Scientist: A lone tryptophan sits on a strand in this site on small ribosomal subunit protein bS6, from Bacteroidota.

The target sequence is: MTNRYETVFILTPVLSEDQTKEAVKKFKDLIKKGRGKVHHEESWGMRKLAYPIQKKSTGFYHLFEFESDAPFVDKLETEYRRDERVLRFMTVKMDKHHVAFAERRRNKMAAGNTGDAPAAERPARRSRKEENVNEQNS

The starting minibinder, 76 residues long, is: GPEEEERERDLAWFLGVLLRFANQNNPKMVKPVRDKFDEIHKADPGISPDDMYIAMIEFMIGLKPRVEAADAAANQ

Co-folded model of the target and the binder:
């Protein structure tokens, strides 16, 4: 049984461009070797951290969206922890709403921010109808 | 304008994703995740969804092990 995952990791800013590419390639290859399928990747580049990590104020962010079985995620995160170049990471199991959100982000990026809204899957849950329980009491 | 409204809709949608993830992992994560999101948004009302995503991932990376450790201690 496979699930869809989104993983983001942050590399130390002291790496050269080549060292950064090598680290990204290592984890992409690990996913593929673990019989995972990489559906999407994004390089977020060098970004300011909202909260400093080990006195660093910046880090190199990379995202993979991939599909694998659950035991592989444990292996991936073990390898992140063992790699001194990785400052932080997080892997999230994507439900259908998360998948729809990620697809919307990709479409906006591809369209160059031309404003095309996501497909009908976009949740109406941002409306207050679901919060007004006195009316429905469902 | 329309760009500001779209940004706020994307942020609200992302908050929904985060809260569902938090609740599925450990319901004790829900309040801290909501509180941190609100704190960041208040400090930077014009924050982009990408920047909010990055900040929240950094927060959640630190939060999950702390909540798990607190649960283990409570079960002694």
């Amino acid at each position: 049984m496979t699930n869809r995952y989104e993983t983001v990791f942050i590399l130390t800013p002291v790496l050269s461009e080549d060292q950064t590419k090598e680290a990204v390639k290592k984890f992409k290859d690990l996913i593929k070797k673990g019989r995972g399928k990489v559906h999407h990747e994004e390089s977020w580049g060098m970004r300011k951290l909202a909260y400093p990590i080990q006195k660093k104020s910046t880090g190199f962010y990379h995202l993979f969206e991939f599909e694998s079985d659950a035991p592989f995620v444990d292996k991936l995160e073990t390898e992140y922890r063992r790699d001194e170049r990785v400052l932080r990471f997080m892997t999230v199991k994507m439900d259908k709403h998360h998948v729809a959100f990620a697809e919307r982000r990709r479409n906006k990026m591809a369209a160059g921010n031309t404003g095309d809204a996501p497909a009908a899957e976009r949740p109406a849950r941002r409306s207050r109808k679901e919060e007004n329980v006195n009316e429905q009491n469902s | 304008g329309p760009e500001e409204e779209e940004r706020e809709r994307d942020l609200a949608w992302f908050l929904g994703v985060l809260l569902r993830f938090a609740n599925q992992n450990n319901p004790k994560m829900v309040k801290p995740v909501r509180d941190k999101f609100d704190e960041i948004h208040k400090a930077d009302p014009g924050i982009s969804p990408d920047d909010m995503y990055i900040a929240m991932i950094e927060f959640m990376i630190g939060l999950k092990p702390r909540v798990e450790a607190a649960d283990a201690a409570a079960n002694q």

How do they meet?

Colleague: Every structure and binding outcome here is a computer prediction, not a measurement. Binder helix 3 lies across the target's strands, touching that tryptophan, Trp44, along with Val8 and Met90. Binder helix 1 follows a target helix carrying His98, Phe101 and the positively charged Arg104 and Lys108. Each mutant is built on and compared with the current lead, initially the starting design.

Scientist: What does glutamate in place of Arg9 do on binder helix 1?

Colleague: It is predicted to be neutral. The arginine has no lasting target contact, and the glutamate only grazes the target's Arg104, probably too lightly for the opposite charges to matter. Arg9 stays.

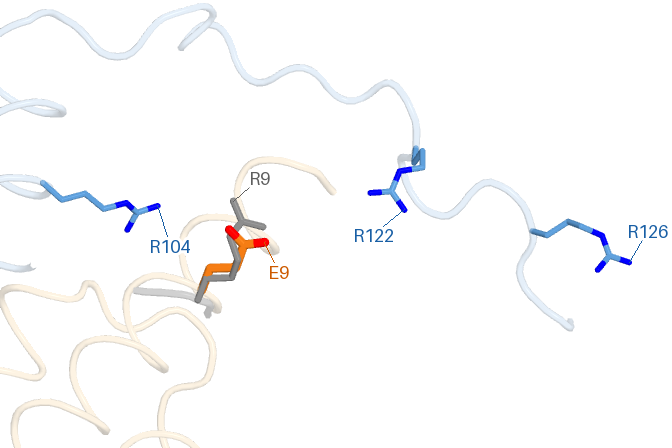
Glutamate (orange) in place of binder Arg9 (gray), with target Arg104, Arg122 and Arg126 in blue. The close-ups each come from a single predicted structure, whose polar contacts are dashed; some don't hold up in repeat predictions, and the text doesn't count them.

Scientist: And tyrosine in place of Glu8, next door?

Colleague: No real change is predicted, so the edit is set aside. Neither side chain keeps in touch with the target, leaving the ring nothing to cover.

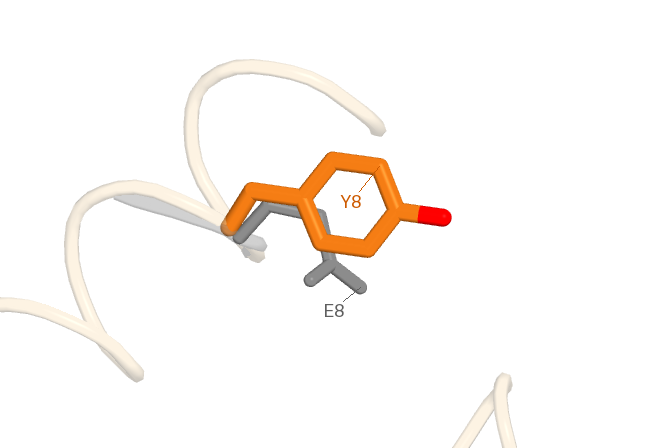
Tyrosine in place of binder Glu8, with the old binder laid onto the new pose and no target residue close enough to draw.

Scientist: What about leucine in place of Phe14, further along that helix?

Colleague: That is predicted to stabilize the complex, and this mutant becomes the current lead. Both side chains rest against the target's Phe101, but the binder shifts position. Leucine keeps the contact hydrophobic with less bulk, which may let the helices settle together more comfortably.

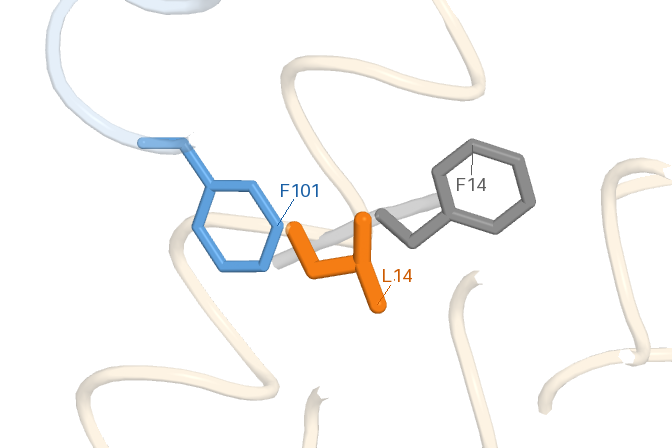
Leucine in place of binder Phe14, with target Phe101.

Scientist: How does glutamate in place of Gln24 fare, near the end of helix 1?

Colleague: The prediction is neutral, and Gln24 remains. Its amide hydrogen-bonds to the backbone of the target's Lys93, whereas glutamate loses that bond and brings a negative charge near the target's Asp95. Both changes look unfavorable, so the contacts don't explain the tolerance.

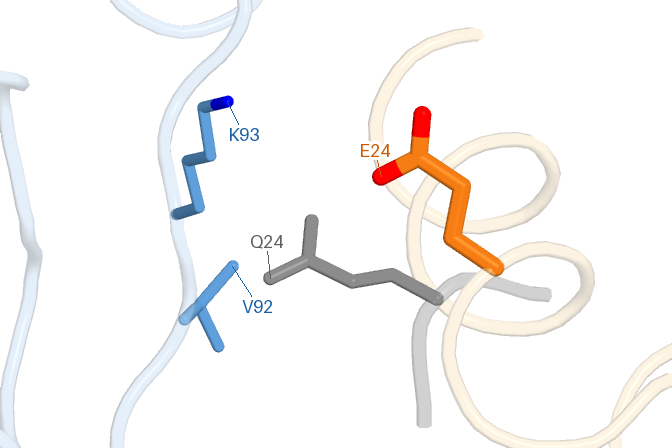
Glutamate in place of binder Gln24, with target Val92 and Lys93.

Scientist: On binder helix 3, what follows from leucine in place of Arg66?

Colleague: Predicted stability is about the same, so it isn't adopted. Leucine leans on the target's loop residue Tyr51 as arginine does, suggesting that this contact needs no positive charge.

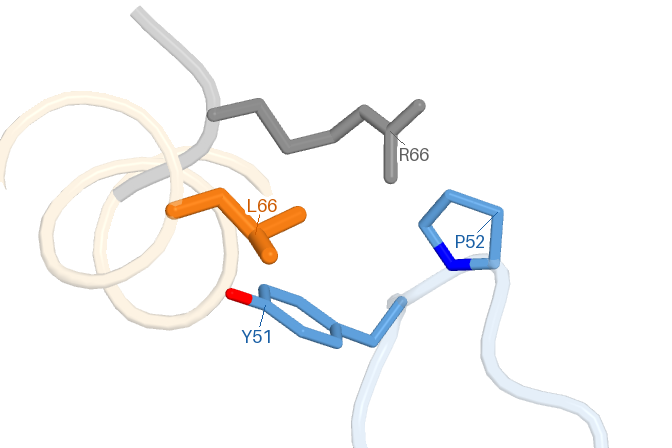
Leucine in place of binder Arg66, with target Tyr51 and Pro52.

Scientist: And methionine in place of Arg66?

Colleague: This too is predicted to be neutral, and arginine stays. Methionine has no stable hold on the target's Tyr51, but the binder moves and its Phe59 meets that ring, perhaps compensating.

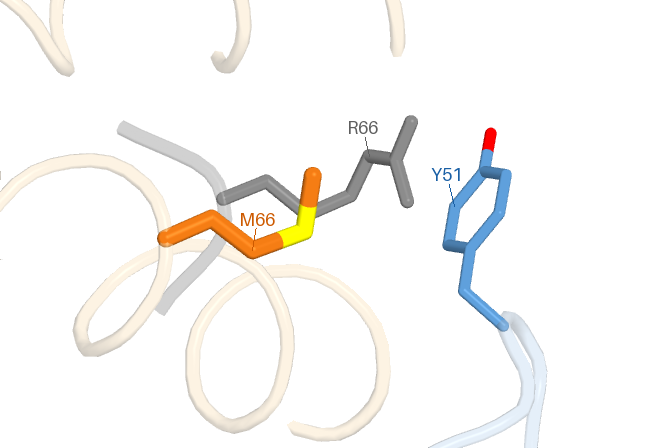
Methionine in place of binder Arg66, with target Tyr51.

Scientist: What happens with aspartate in place of Gly62, a turn earlier?

Colleague: The mutant is predicted to be level with the current lead, which stands. Glycine just brushes the target's Tyr51 and Arg88, while aspartate sits against Tyr51 in a shifted pose. A charged group may be too poor a partner for the ring to add much.

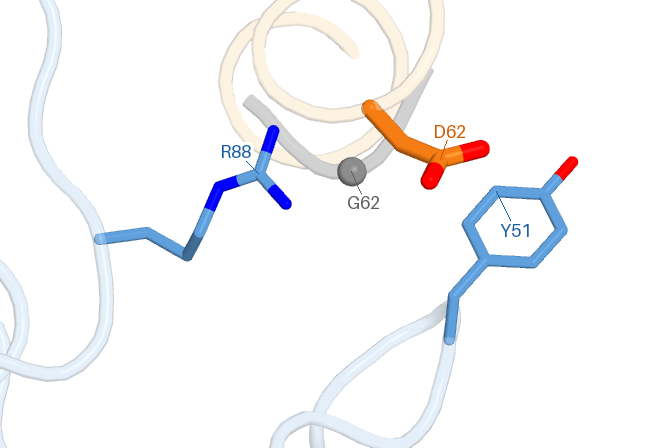
Aspartate in place of binder Gly62, with target Tyr51 and Arg88.

Scientist: Back on helix 1, what about methionine in place of Phe21?

Colleague: It is predicted to stabilize the complex greatly, and joins Leu14 in the current lead. Phenylalanine lies against the target's Met90 and Val92, whereas methionine touches Val92 and His98. The binder repositions, bringing its Phe59 onto the target's Tyr51. A plausible reading is that the rigid ring obstructs a fit that a slimmer, flexible chain allows.

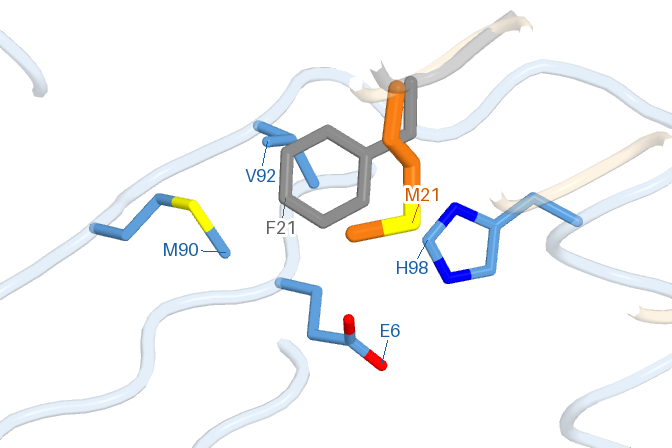
Methionine in place of binder Phe21, with target Glu6, Met90, Val92 and His98.

Scientist: What does glutamate in place of Tyr53 do on helix 3?

Colleague: That edit is predicted to be strongly deleterious and is dropped. Tyrosine hydrogen-bonds to the target's Glu6 and nestles against Trp44 and Arg105. Glutamate forms a salt bridge with Arg105, but gives up the Trp44 contact and puts like charges together at Glu6. Those costs appear to far outweigh the new bridge.

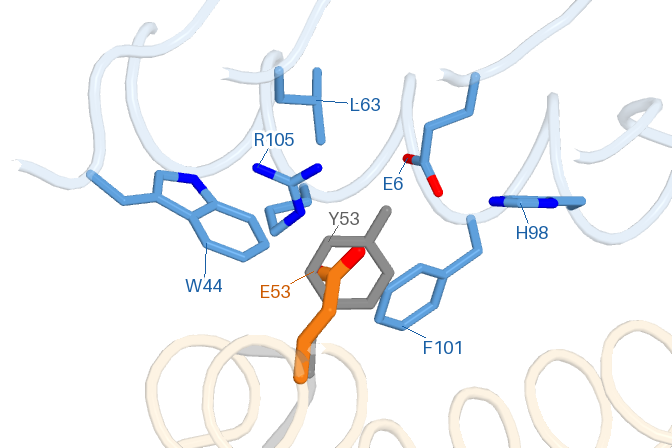
Glutamate in place of binder Tyr53, with target residues including Glu6, Trp44 and Arg105.

Scientist: And glutamine in place of Asp10, on helix 1?

Colleague: It is predicted to destabilize the complex, so Asp10 stays. Aspartate makes salt bridges with the target's Arg104 and Lys108. Uncharged glutamine still touches Arg104 but makes neither bridge, and the binder's Trp13 loses its hydrogen bond to the backbone of target His97. The negative charge probably helps hold the two helices in register.

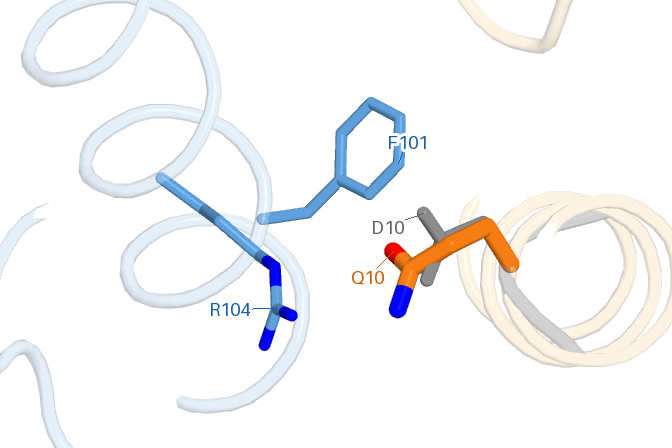
Glutamine in place of binder Asp10, with target Phe101 and Arg104 and the old binder laid onto the new pose.

Scientist: How about proline in place of Arg20, in the same helix?

Colleague: A neutral effect is predicted, and Arg20 is retained. Arginine pairs with the target's Asp95 and rests on His97, while proline scarcely reaches Asp95. Proline also tends to strain helices, but two new contacts may offset the losses: binder Val17 with target Phe101, and binder Asn25 with target Met90.

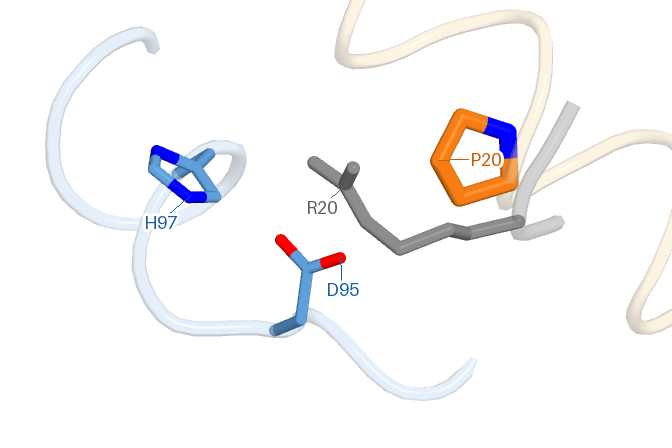
Proline in place of binder Arg20, with target Asp95 and His97.

Scientist: What comes of phenylalanine in place of Tyr53?

Colleague: It is predicted to make little difference, so tyrosine stays. The hydrogen bond to the target's Glu6 disappears, but the ring still meets Trp44 and Arg105 and adds Leu63. Set beside the glutamate mutant, this suggests that the aromatic ring matters more than its hydroxyl.

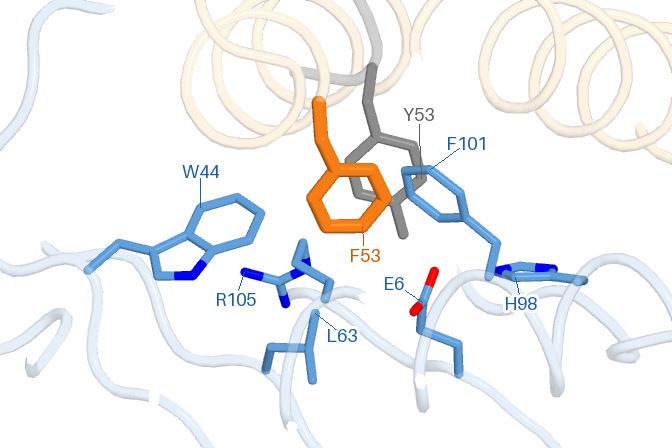
Phenylalanine in place of binder Tyr53, with target residues including Glu6, Trp44, Leu63 and Arg105.

Scientist: Further along helix 3, what about glutamate in place of Ile61?

Colleague: This is predicted to be deleterious and isn't kept. Isoleucine fits among the target's Val8, Ile10, Arg88, Phe89 and Met90. Glutamate gains a hydrogen bond to target Tyr61 and a salt bridge with Arg88, but loses Val8, Phe89 and Met90, while binder Phe59 leaves target Tyr51. The polar links apparently cannot repay the lost hydrophobic packing.

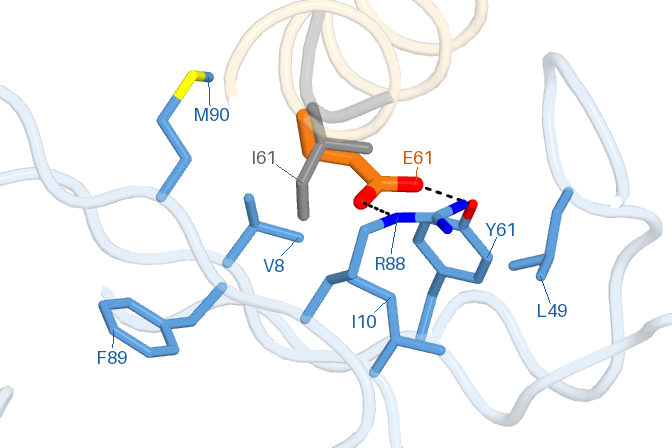
Glutamate in place of binder Ile61, with target residues including Val8, Ile10, Tyr61, Arg88 and Met90.

Scientist: And aspartate in place of Met21, on helix 1?

Colleague: The predicted effect is neutral, and Met21 remains. Aspartate keeps the contact with the target's Val92 and trades packing against His98 for a hydrogen bond, which may balance its nearness to the target's acidic Glu6. Since such different side chains do equally well, the earlier gain here may owe more to removing phenylalanine than to adding methionine.

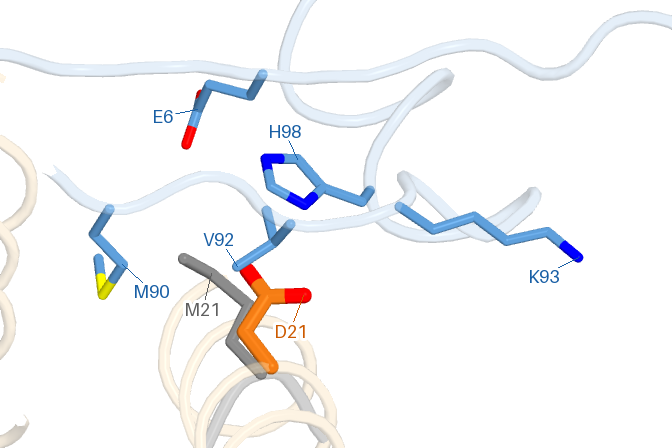
Aspartate in place of binder Met21, with target residues including Glu6, Val92 and His98.

Scientist: What does methionine in place of Pro65 do on helix 3?

Colleague: It is predicted neither to stabilize nor to destabilize the complex. Both residues lie against the target's Arg88, so the longer chain finds no new partner, and binder Ile61 slips off target Phe89. The current lead is unchanged.

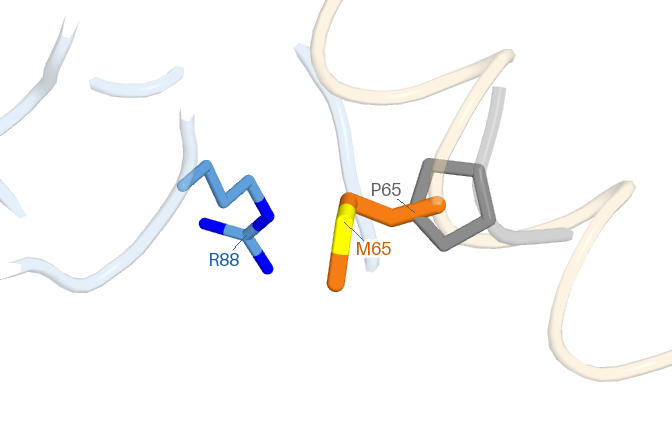
Methionine in place of binder Pro65, with target Arg88.

Scientist: Beside it, how does asparagine in place of Arg66 fare?

Colleague: That mutant is predicted to destabilize the complex, so arginine stays. The short, polar asparagine loses touch with the target's Tyr51. This may contribute, but methionine loses the same contact without penalty in an earlier background, so the explanation is incomplete.

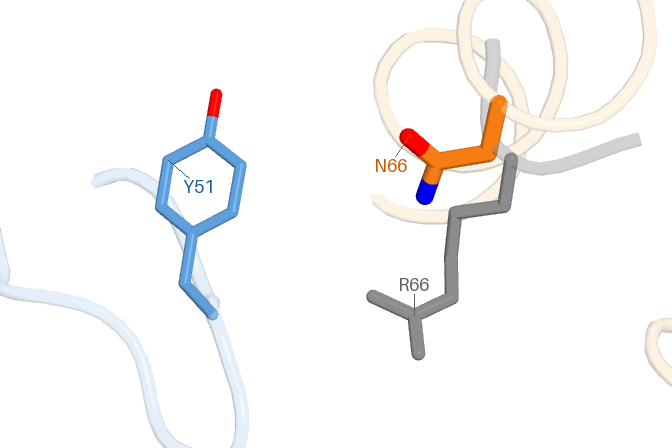
Asparagine in place of binder Arg66, with target Tyr51.

Scientist: What about leucine in place of Asn25, at the end of helix 1?

Colleague: The edit is predicted to be beneficial and enters the current lead. Asparagine only skims the target's Met90 and Val92, while leucine packs against both. A nonpolar side chain of similar size probably covers this hydrophobic patch better than an amide, which needs hydrogen-bond partners.

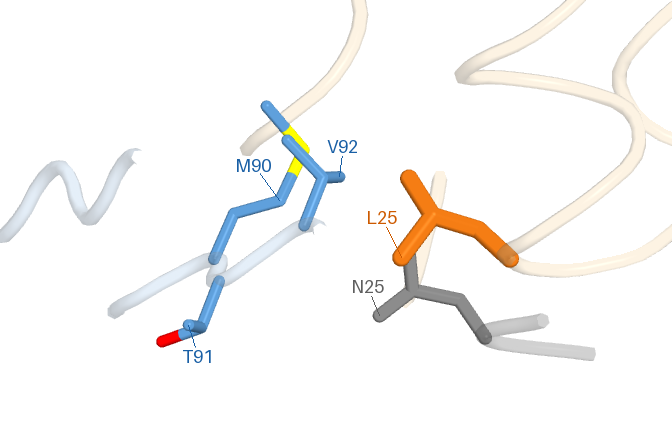
Leucine in place of binder Asn25, with target Met90, Thr91 and Val92.

Scientist: And isoleucine in place of Glu58, on helix 3?

Colleague: It is predicted to be neutral and is left out. Both side chains touch the target's Arg47 and Tyr61, but the salt bridge to Arg47 goes and the binder moves. Hydrophobic contact may make up for the missing charge pair.

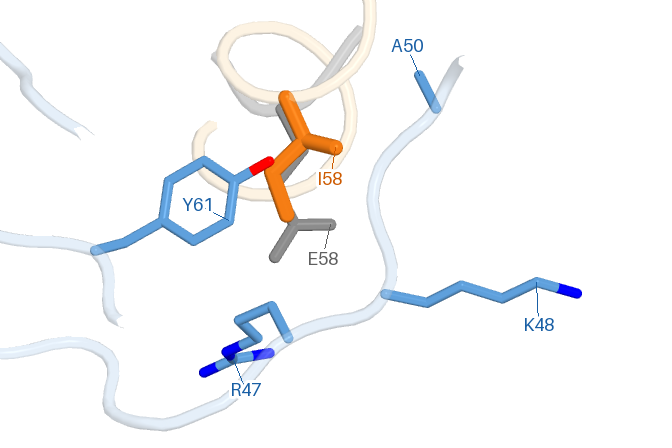
Isoleucine in place of binder Glu58, with target Arg47, Lys48, Ala50 and Tyr61.

Scientist: What happens with glutamate in place of Arg66?

Colleague: Predicted stability hardly changes, and Arg66 stays. Glutamate keeps the contact with the target's Tyr51 despite the reversed charge, again suggesting that charge matters little here.

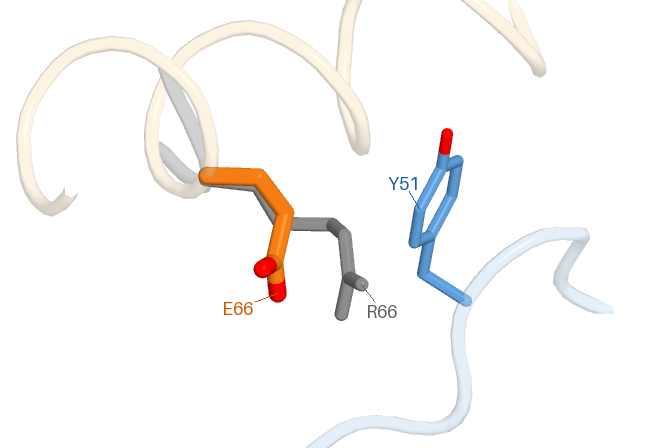
Glutamate in place of binder Arg66, with target Tyr51.

Scientist: Which design comes out best overall?

Colleague: The one with leucine in place of Phe14, methionine in place of Phe21 and leucine in place of Asn25. It is predicted to form a far more stable complex than the start, and its interface is modelled with confidence.

Its sequence is: GPEEEERERDLAWLLGVLLRMANQLNPKMVKPVRDKFDEIHKADPGISPDDMYIAMIEFMIGLKPRVEAADAAANQ

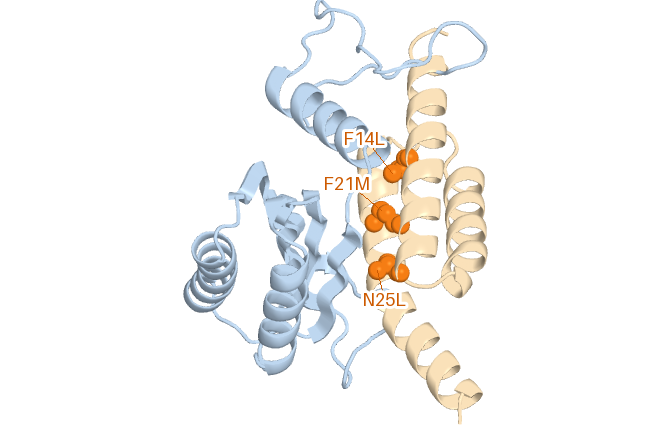
The whole final complex, with the target pale blue, the binder pale orange, and binder Leu14, Met21 and Leu25 as orange spheres.

Scientist: So what does this target want from a binder?

Colleague: On binder helix 1, the predictions favor moderately sized side chains: leucine at 14 against target Phe101, leucine at 25 over target Met90 and Val92, and methionine at 21, where aspartate also serves. They favor an acid at 10, facing target Arg104.

On helix 3, they favor an aromatic ring at 53 against target Trp44 and a hydrophobic residue at 61 over target Val8, Ile10 and Met90. Binder position 66 accepts several longer side chains regardless of charge. The predictions argue against phenylalanine at 14 or 21, asparagine at 25 or 66, removing the charge at 10, and glutamate at 53 or 61, even though it gains a salt bridge at both.